# Fitting a minibinder to a DDE Tnp4 domain-containing protein

The binder covers a mostly helical surface where leucines and aromatic side chains lie alongside charged residues and several loops. This surface belongs to a DDE Tnp4 domain-containing protein from Elateroidea.

Target sequence: MMRLKLDLSFVSLAILFQISSKSVKRYFNRTIQHLSSLLKPVIRFPSKEEIAANIPNCFRNYQSTRIVLDCTEMYIEKSKCLRCRVKTYSHYKSRHTVKFLIGVTPSGLISYLSKGYGGRTSDKAIFNNENLIEKLEIRDSIMVDKGFHIEKECSENFIKLIRPPFLKKEKQFSKADAEKTASIARARVHVECAIQRIKIFKFTKGTIPWSLSPYLQDIMTVIVALSNLQTPILSNDKFN

The 73-residue minibinder meets it with helices 1 and 3.

Starting sequence: MSFVEQFSELFQRLLEARRERDPEEAADTLERLKEALRDFKRDAGDEPSDDEHEFYVYMLSIIIAMLERSLQQ

Here is the predicted structure of the unmutated complex.
Amino acid sequence: MMRLKLDLSFVSLAILFQISSKSVKRYFNRTIQHLSSLLKPVIRFPSKEEIAANIPNCFRNYQSTRIVLDCTEMYIEKSKCLRCRVKTYSHYKSRHTVKFLIGVTPSGLISYLSKGYGGRTSDKAIFNNENLIEKLEIRDSIMVDKGFHIEKECSENFIKLIRPPFLKKEKQFSKADAEKTASIARARVHVECAIQRIKIFKFTKGTIPWSLSPYLQDIMTVIVALSNLQTPILSNDKFN
Amino acid sequence: MSFVEQFSELFQRLLEARRERDPEEAADTLERLKEALRDFKRDAGDEPSDDEHEFYVYMLSIIIAMLERSLQQ
């Protein structure tokens, strides 16, 4: 298991944030909007040079990686609105959810946070509706897990897709497939650490009240930005 | 200029100073952030009645503490 270094102030914020959202709904919502606006610049897409200066050894075979993508899914209360219930129902989770596409640099800084989507929306559909491709250059790489099917979109824009190979039903893993799967898993360890910092916020683990759905984007912006503030911005830092 | 605007400008200056690896500017800007928050607390006086104000100030003070700790690294 990857060791996560936590700042005591960050853990205190995570606990308080959960308590406040339950107790004082109205002024929490206004406060979170102000904090979101303040903290939004903490979530930025770094240059190639900044990424190269901080690239860890586990990415040595993937040095063109600009971003590692994953979707995070959170449970939300069933809406009284039928249209919203259809949009939020996730057949995969058998529950009502909201999804965010999250991008993390090889060094573990969260550099992309999508809009919130109803849980019915596929990861591919989220990717296509977002403008992440516009932030990339020819021969940049995106790293994903094996369930993220964006091969066509990447090839059309001259973006390299780094994804673990599928094991077909009647095949054993070749030596090359096993080695690639392990190599990608090692590289993704830093991303898992960043996602775990988001999940320290108890807000992300429970069922979100429907009344908070209009503020969910701002709440997630604050959570992600606070997660990044623990990670030093300077190039000589270890992953946090 | 409102407190929110002033604090936001200083916060962005601090982030920029860190990216540019300018520790002198980062430290100066952090002190200005602390001063702005202190003045904002003082202007609210001793009135205990505005829970939204107190929560906002508390959240900002924790963010400043996180930033200060990161600059001491």

Every structure and binding outcome here is a computer prediction, not a measurement. Each candidate is built from the working design, the best so far, and compared with it.

## I62->P

Binder I62, in helix 3, rests against target L13. What does proline do here?

Result: The substitution is predicted to be deleterious. The binder shifts, and P62 meets target M1 instead. Proline lacks a backbone amide hydrogen and probably distorts the helix.

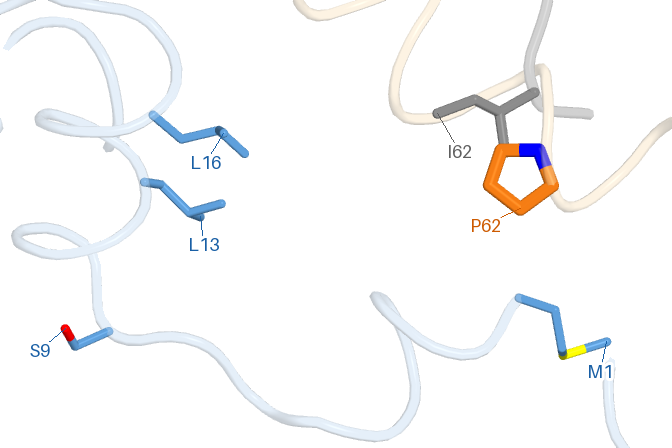
I62->P, with the old side chain gray, the new one orange, and target M1, S9, L13 and L16 blue. In every panel, a dashed line is a polar contact in that particular model; a bond that most other predictions lack is treated as absent in the text.

## M59->R

One turn earlier, binder M59 touches target L13 and L35. Can arginine take its place?

Result: Arginine is predicted to be strongly deleterious, and no reliable pose emerges. Burying a charge among leucines is the likely cost.

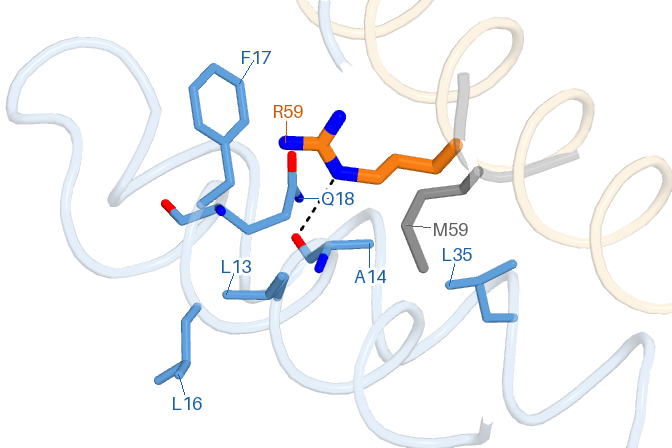
M59->R near target L13, L16, F17 and L35.

## D51->M/Y56->N

In helix 3, binder D51 contacts target Y27, while binder Y56 lies across target T31, H34 and L35. What follows when they become methionine and asparagine?

Result: Together they are predicted to be strongly deleterious. In a shifted pose, M51 still meets target Y27 and N56 hydrogen-bonds to target T31. Losing the ring may matter, but this pair cannot separate the two effects.

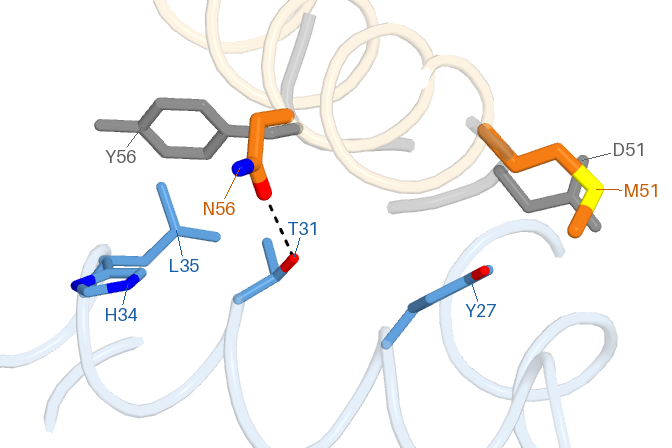
D51->M/Y56->N with target Y27, T31, H34 and L35.

## Y56->S

What if only binder Y56, spanning target T31, H34 and L35, changes, this time to serine?

Result: This too is predicted to be strongly deleterious. S56 only grazes target T31. Serine retains a hydroxyl, so tyrosine's value probably lies in its broad ring and longer reach.

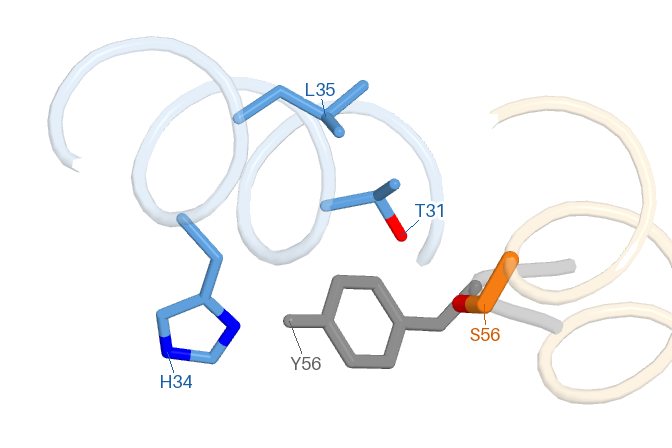
Y56->S beside target T31, H34 and L35.

## F7->K

In helix 1, binder F7 leans on target L38. How does lysine fare?

Result: Lysine is predicted to be beneficial and enters the working design. K7 hardly reaches target L38, but the binder shifts: its S8 hydrogen-bonds to that leucine's backbone, and its L14 and L15 meet target L229 and L109, respectively. The gain plausibly comes from this repositioning.

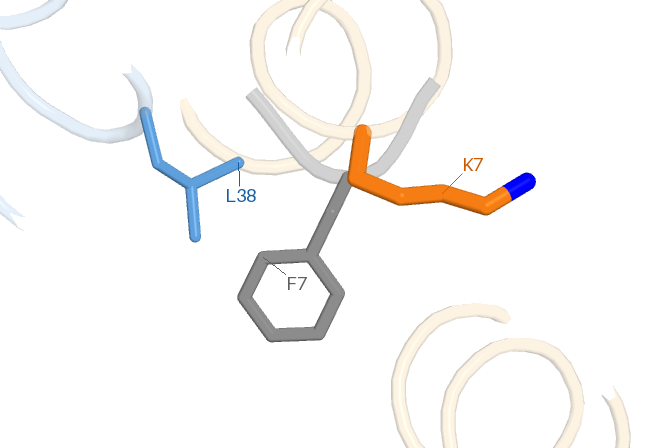
F7->K by target L38, with the old binder laid onto the new pose.

## F11->E

A turn further along, binder F11 sits against target L38 and L39. What happens with glutamate?

Result: A strongly deleterious effect is predicted, with no dependable placement of the binder. Leucines cannot pair with a carboxylate, so stripping away its water probably goes uncompensated.

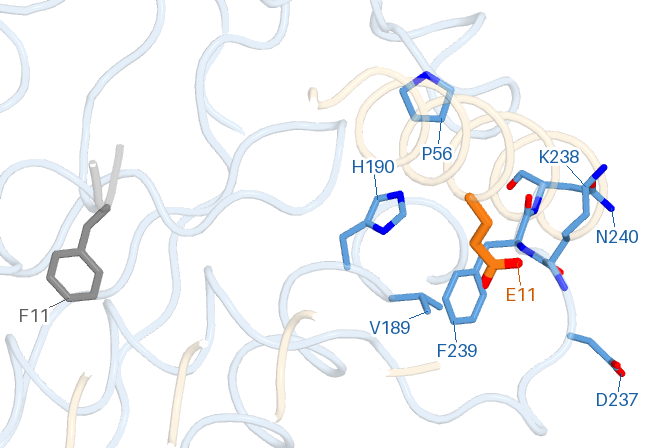
F11->E laid onto the earlier pose, with target P56, V189, H190 and D237 to N240.

## D51->E/E52->I

Binder D51 and E52 both touch target Y27, and E52 forms a salt bridge with target R30. How do glutamate at 51 and isoleucine at 52 compare?

Result: The pair is predicted to be neutral and is not kept. E51 hydrogen-bonds to target Y27, while I52 contacts target Y27 and R30. Either the lost salt bridge contributes little or the new contacts offset it.

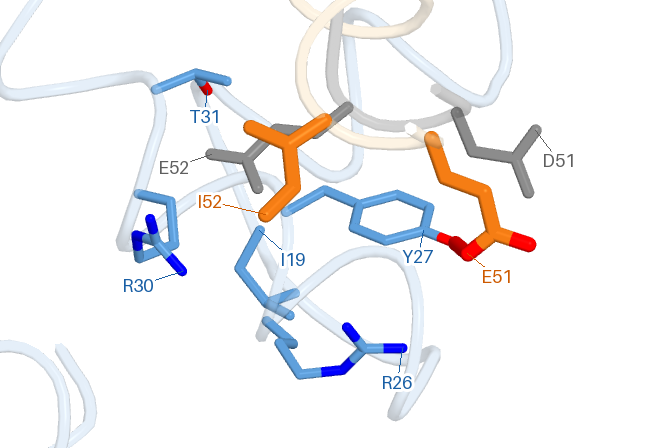
D51->E/E52->I with target I19, Y27 and R30.

## P23->R

Binder P23, in helix 2, has no lasting contact with the target. What does a long, charged arginine change?

Result: It is predicted to be neutral, and proline stays. R23 also finds no steady partner, which probably explains the indifference.

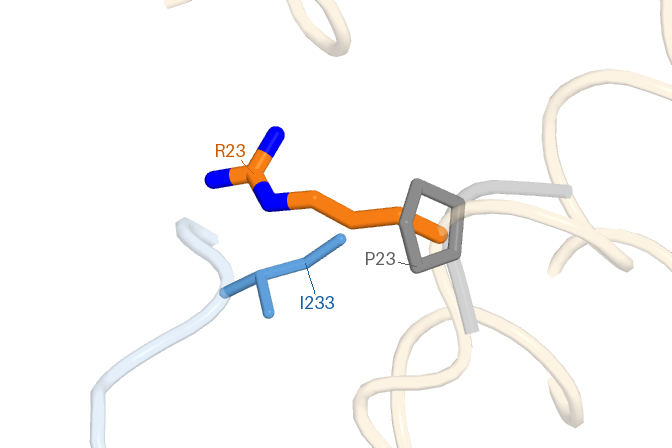
P23->R with target I233.

## M59->F

Binder M59 now rests on target T31. How does phenylalanine do in this part of helix 3?

Result: The prediction is neutral, so methionine remains. F59 touches target F28 and T31. Given the arginine outcome, this site seems to care more about nonpolar character than exact shape.

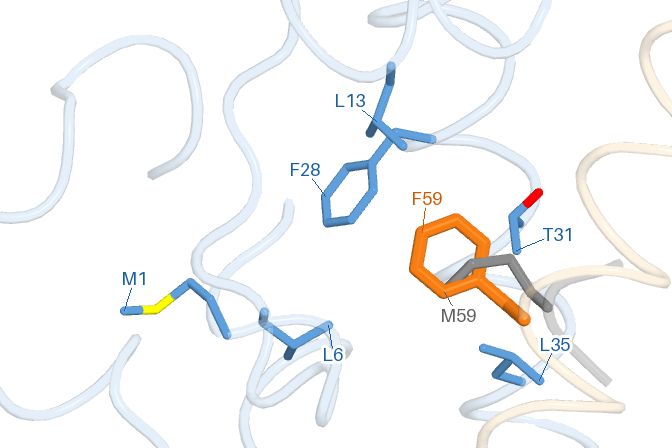
M59->F among target L13, F28, T31 and L35.

## L67->F

Late in helix 3, binder L67 meets target L229. What does phenylalanine do here?

Result: This candidate is predicted to be strongly deleterious. F67 reaches target L39, V42 and L229, but the pose moves and binder S8 loses its hydrogen bond. The bulkier ring may displace helix 1.

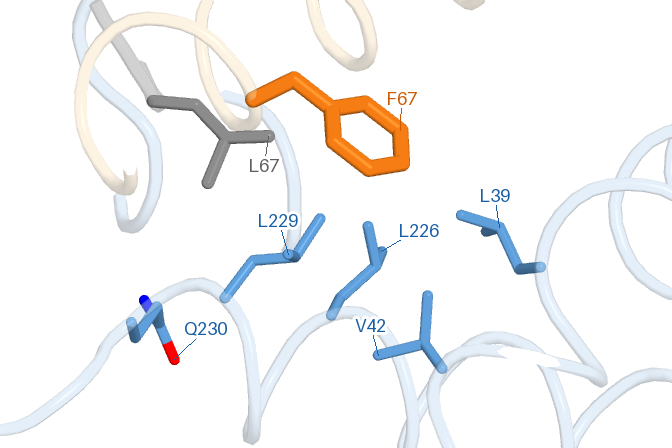
L67->F with target L39, V42 and L229.

## F11->W/L60->D

Binder F11 contacts target L38 and L39, and binder L60, in helix 3, contacts target L35. What comes of tryptophan at 11 with aspartate at 60?

Result: The combination is predicted to be strongly deleterious and yields no trustworthy pose. Crowding by tryptophan, burial of aspartate, or both could be responsible.

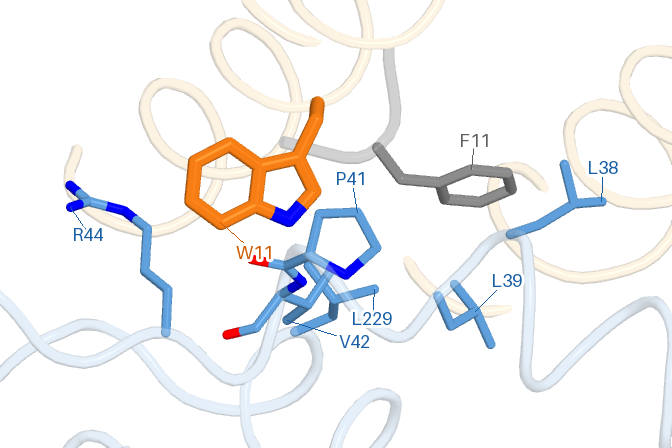
F11->W with target L38, L39, P41 and V42.

## Y56->T/I63->D

In helix 3, binder Y56 now touches target H34 and L35, and binder I63 touches target M1, L35 and L226. Can threonine and aspartate stand in?

Result: They are predicted to be strongly deleterious, leaving the binder's position uncertain. Both remove nonpolar surface near target L35, a plausible cause, though neither is tested alone.

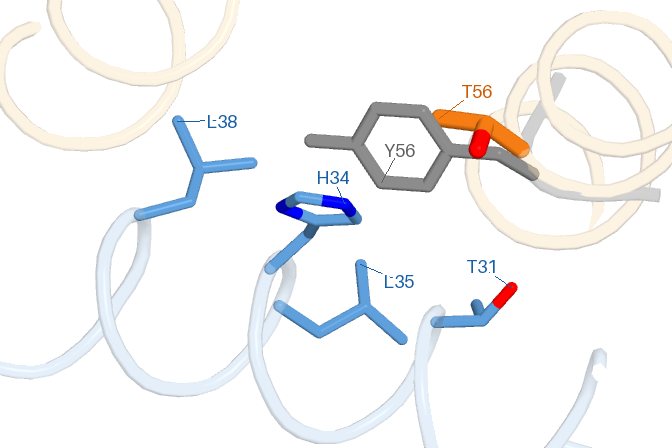
Y56->T laid onto the earlier pose, with target T31, H34, L35 and L38.

## Y58->D/L71->V

Also in helix 3, binder Y58 lies against target F17, while binder L71 has no regular target partner. What if they become aspartate and valine?

Result: A neutral effect is predicted, and neither is adopted. Neither new residue holds a target contact, suggesting that the ring at 58 is dispensable.

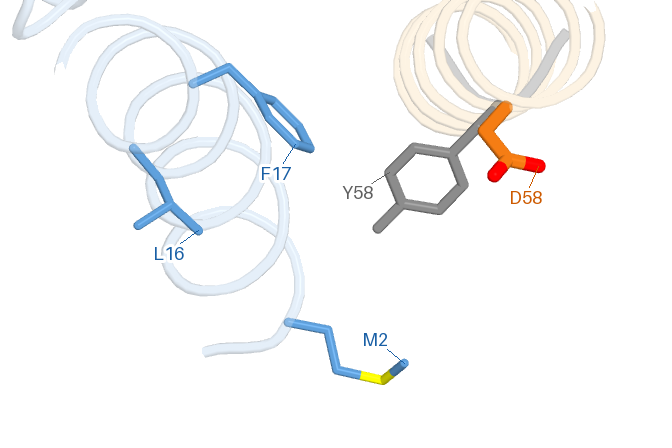
Y58->D near target M2, L16 and F17.

## V4->N/K7->F

In helix 1, binder V4 touches target S37, and binder K7 skims target L38. What happens with asparagine at 4 and phenylalanine back at 7?

Result: The pair is predicted to be beneficial and is carried forward. F7 regains its hold on target L38, which N4 only brushes. Elsewhere, binder F11 gains target L229 and binder R18 gains target I233. The slight contact made by N4 does not explain the improvement.

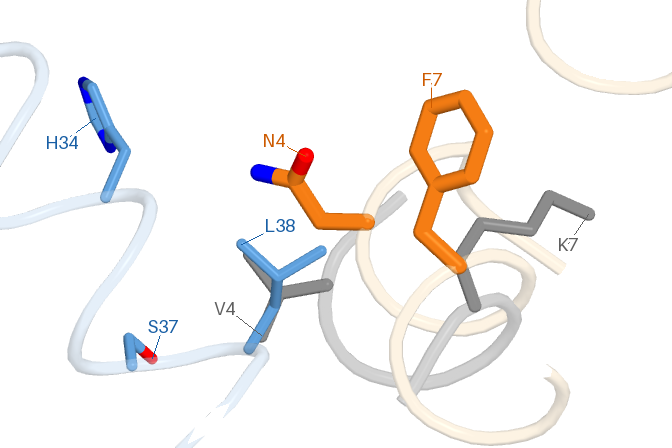
V4->N/K7->F with target H34, S37 and L38.

## N4->Y

Binder N4 makes only glancing contact with target L38. How does the larger tyrosine compare?

Result: Tyrosine is predicted to be deleterious. Y4 scarcely meets target H34, and the binder shifts, losing its S8 hydrogen bond and its L14 contact with target L229. Those losses may account for the decline.

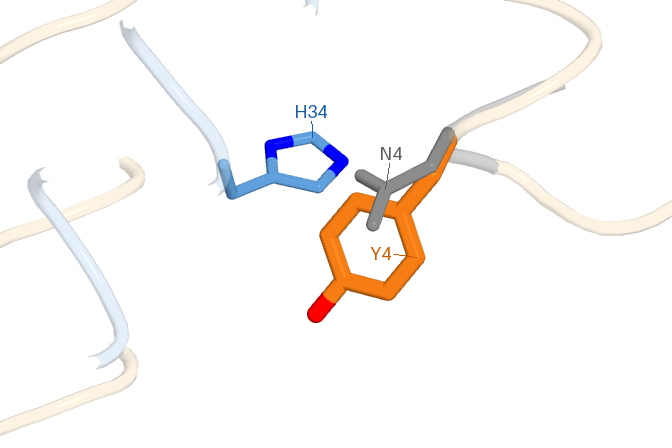
N4->Y by target H34, with the old binder laid onto the new pose.

## I63->F/S70->T

In helix 3, binder I63 sits against target L35 and L226, and binder S70 against target Q230. What do phenylalanine and threonine bring?

Result: The prediction is strongly deleterious. F63 adds target M1 and L39, and T70 adds target L229, but binder E16 loses its salt bridge to target R44 and binder R18 its hydrogen bond to the target T231 backbone. Extra bulk may unsettle the fit, though neither substitution is isolated.

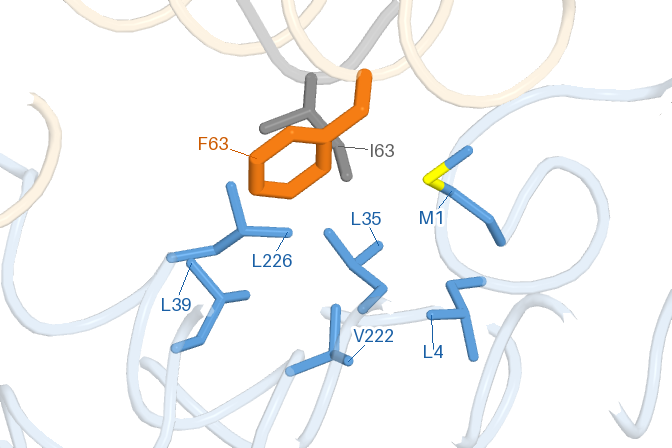
I63->F among target M1, L35, L39 and L226.

## The final design and what the target wants

The best design overall comes from V4->N/K7->F.

Final sequence: MSFNEQFSELFQRLLEARRERDPEEAADTLERLKEALRDFKRDAGDEPSDDEHEFYVYMLSIIIAMLERSLQQ

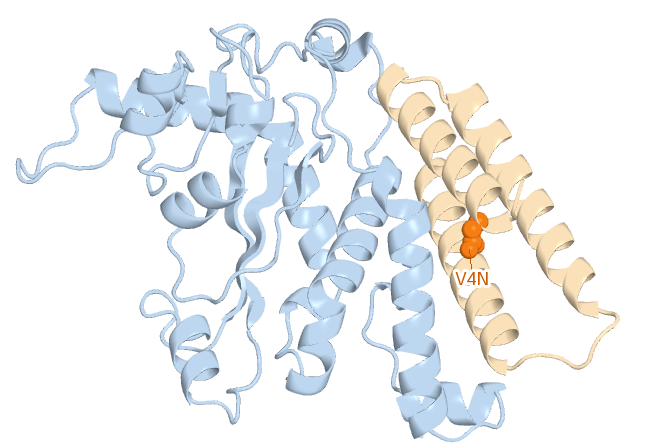
The final complex, with the target pale blue, the binder pale orange and the side chain changed from the start, V4->N, as orange spheres.

Its modelled interface is confident, and it is predicted to bind far better than the start. Because position 7 reverts, V4->N alone separates the two, perhaps by changing how helix 1 settles.

The predictions favor a nonpolar binder core facing target L35, L39, L226 and L229: aromatic rings at 11 and 56, methionine or phenylalanine at 59, and leucine at 67. Paired substitutions suggest keeping binder L60 and I63 too. At the edge, the predictions favor asparagine at 4 and poses in which binder S8 hydrogen-bonds to the target L38 backbone. Binder positions 23, 51, 52, 58 and 71 appear more tolerant.

They disfavor charge in the core, small polar residues at 56, proline at 62, and extra bulk at 67 and possibly 63, where a larger side chain can touch more of the target and still give weaker predicted binding.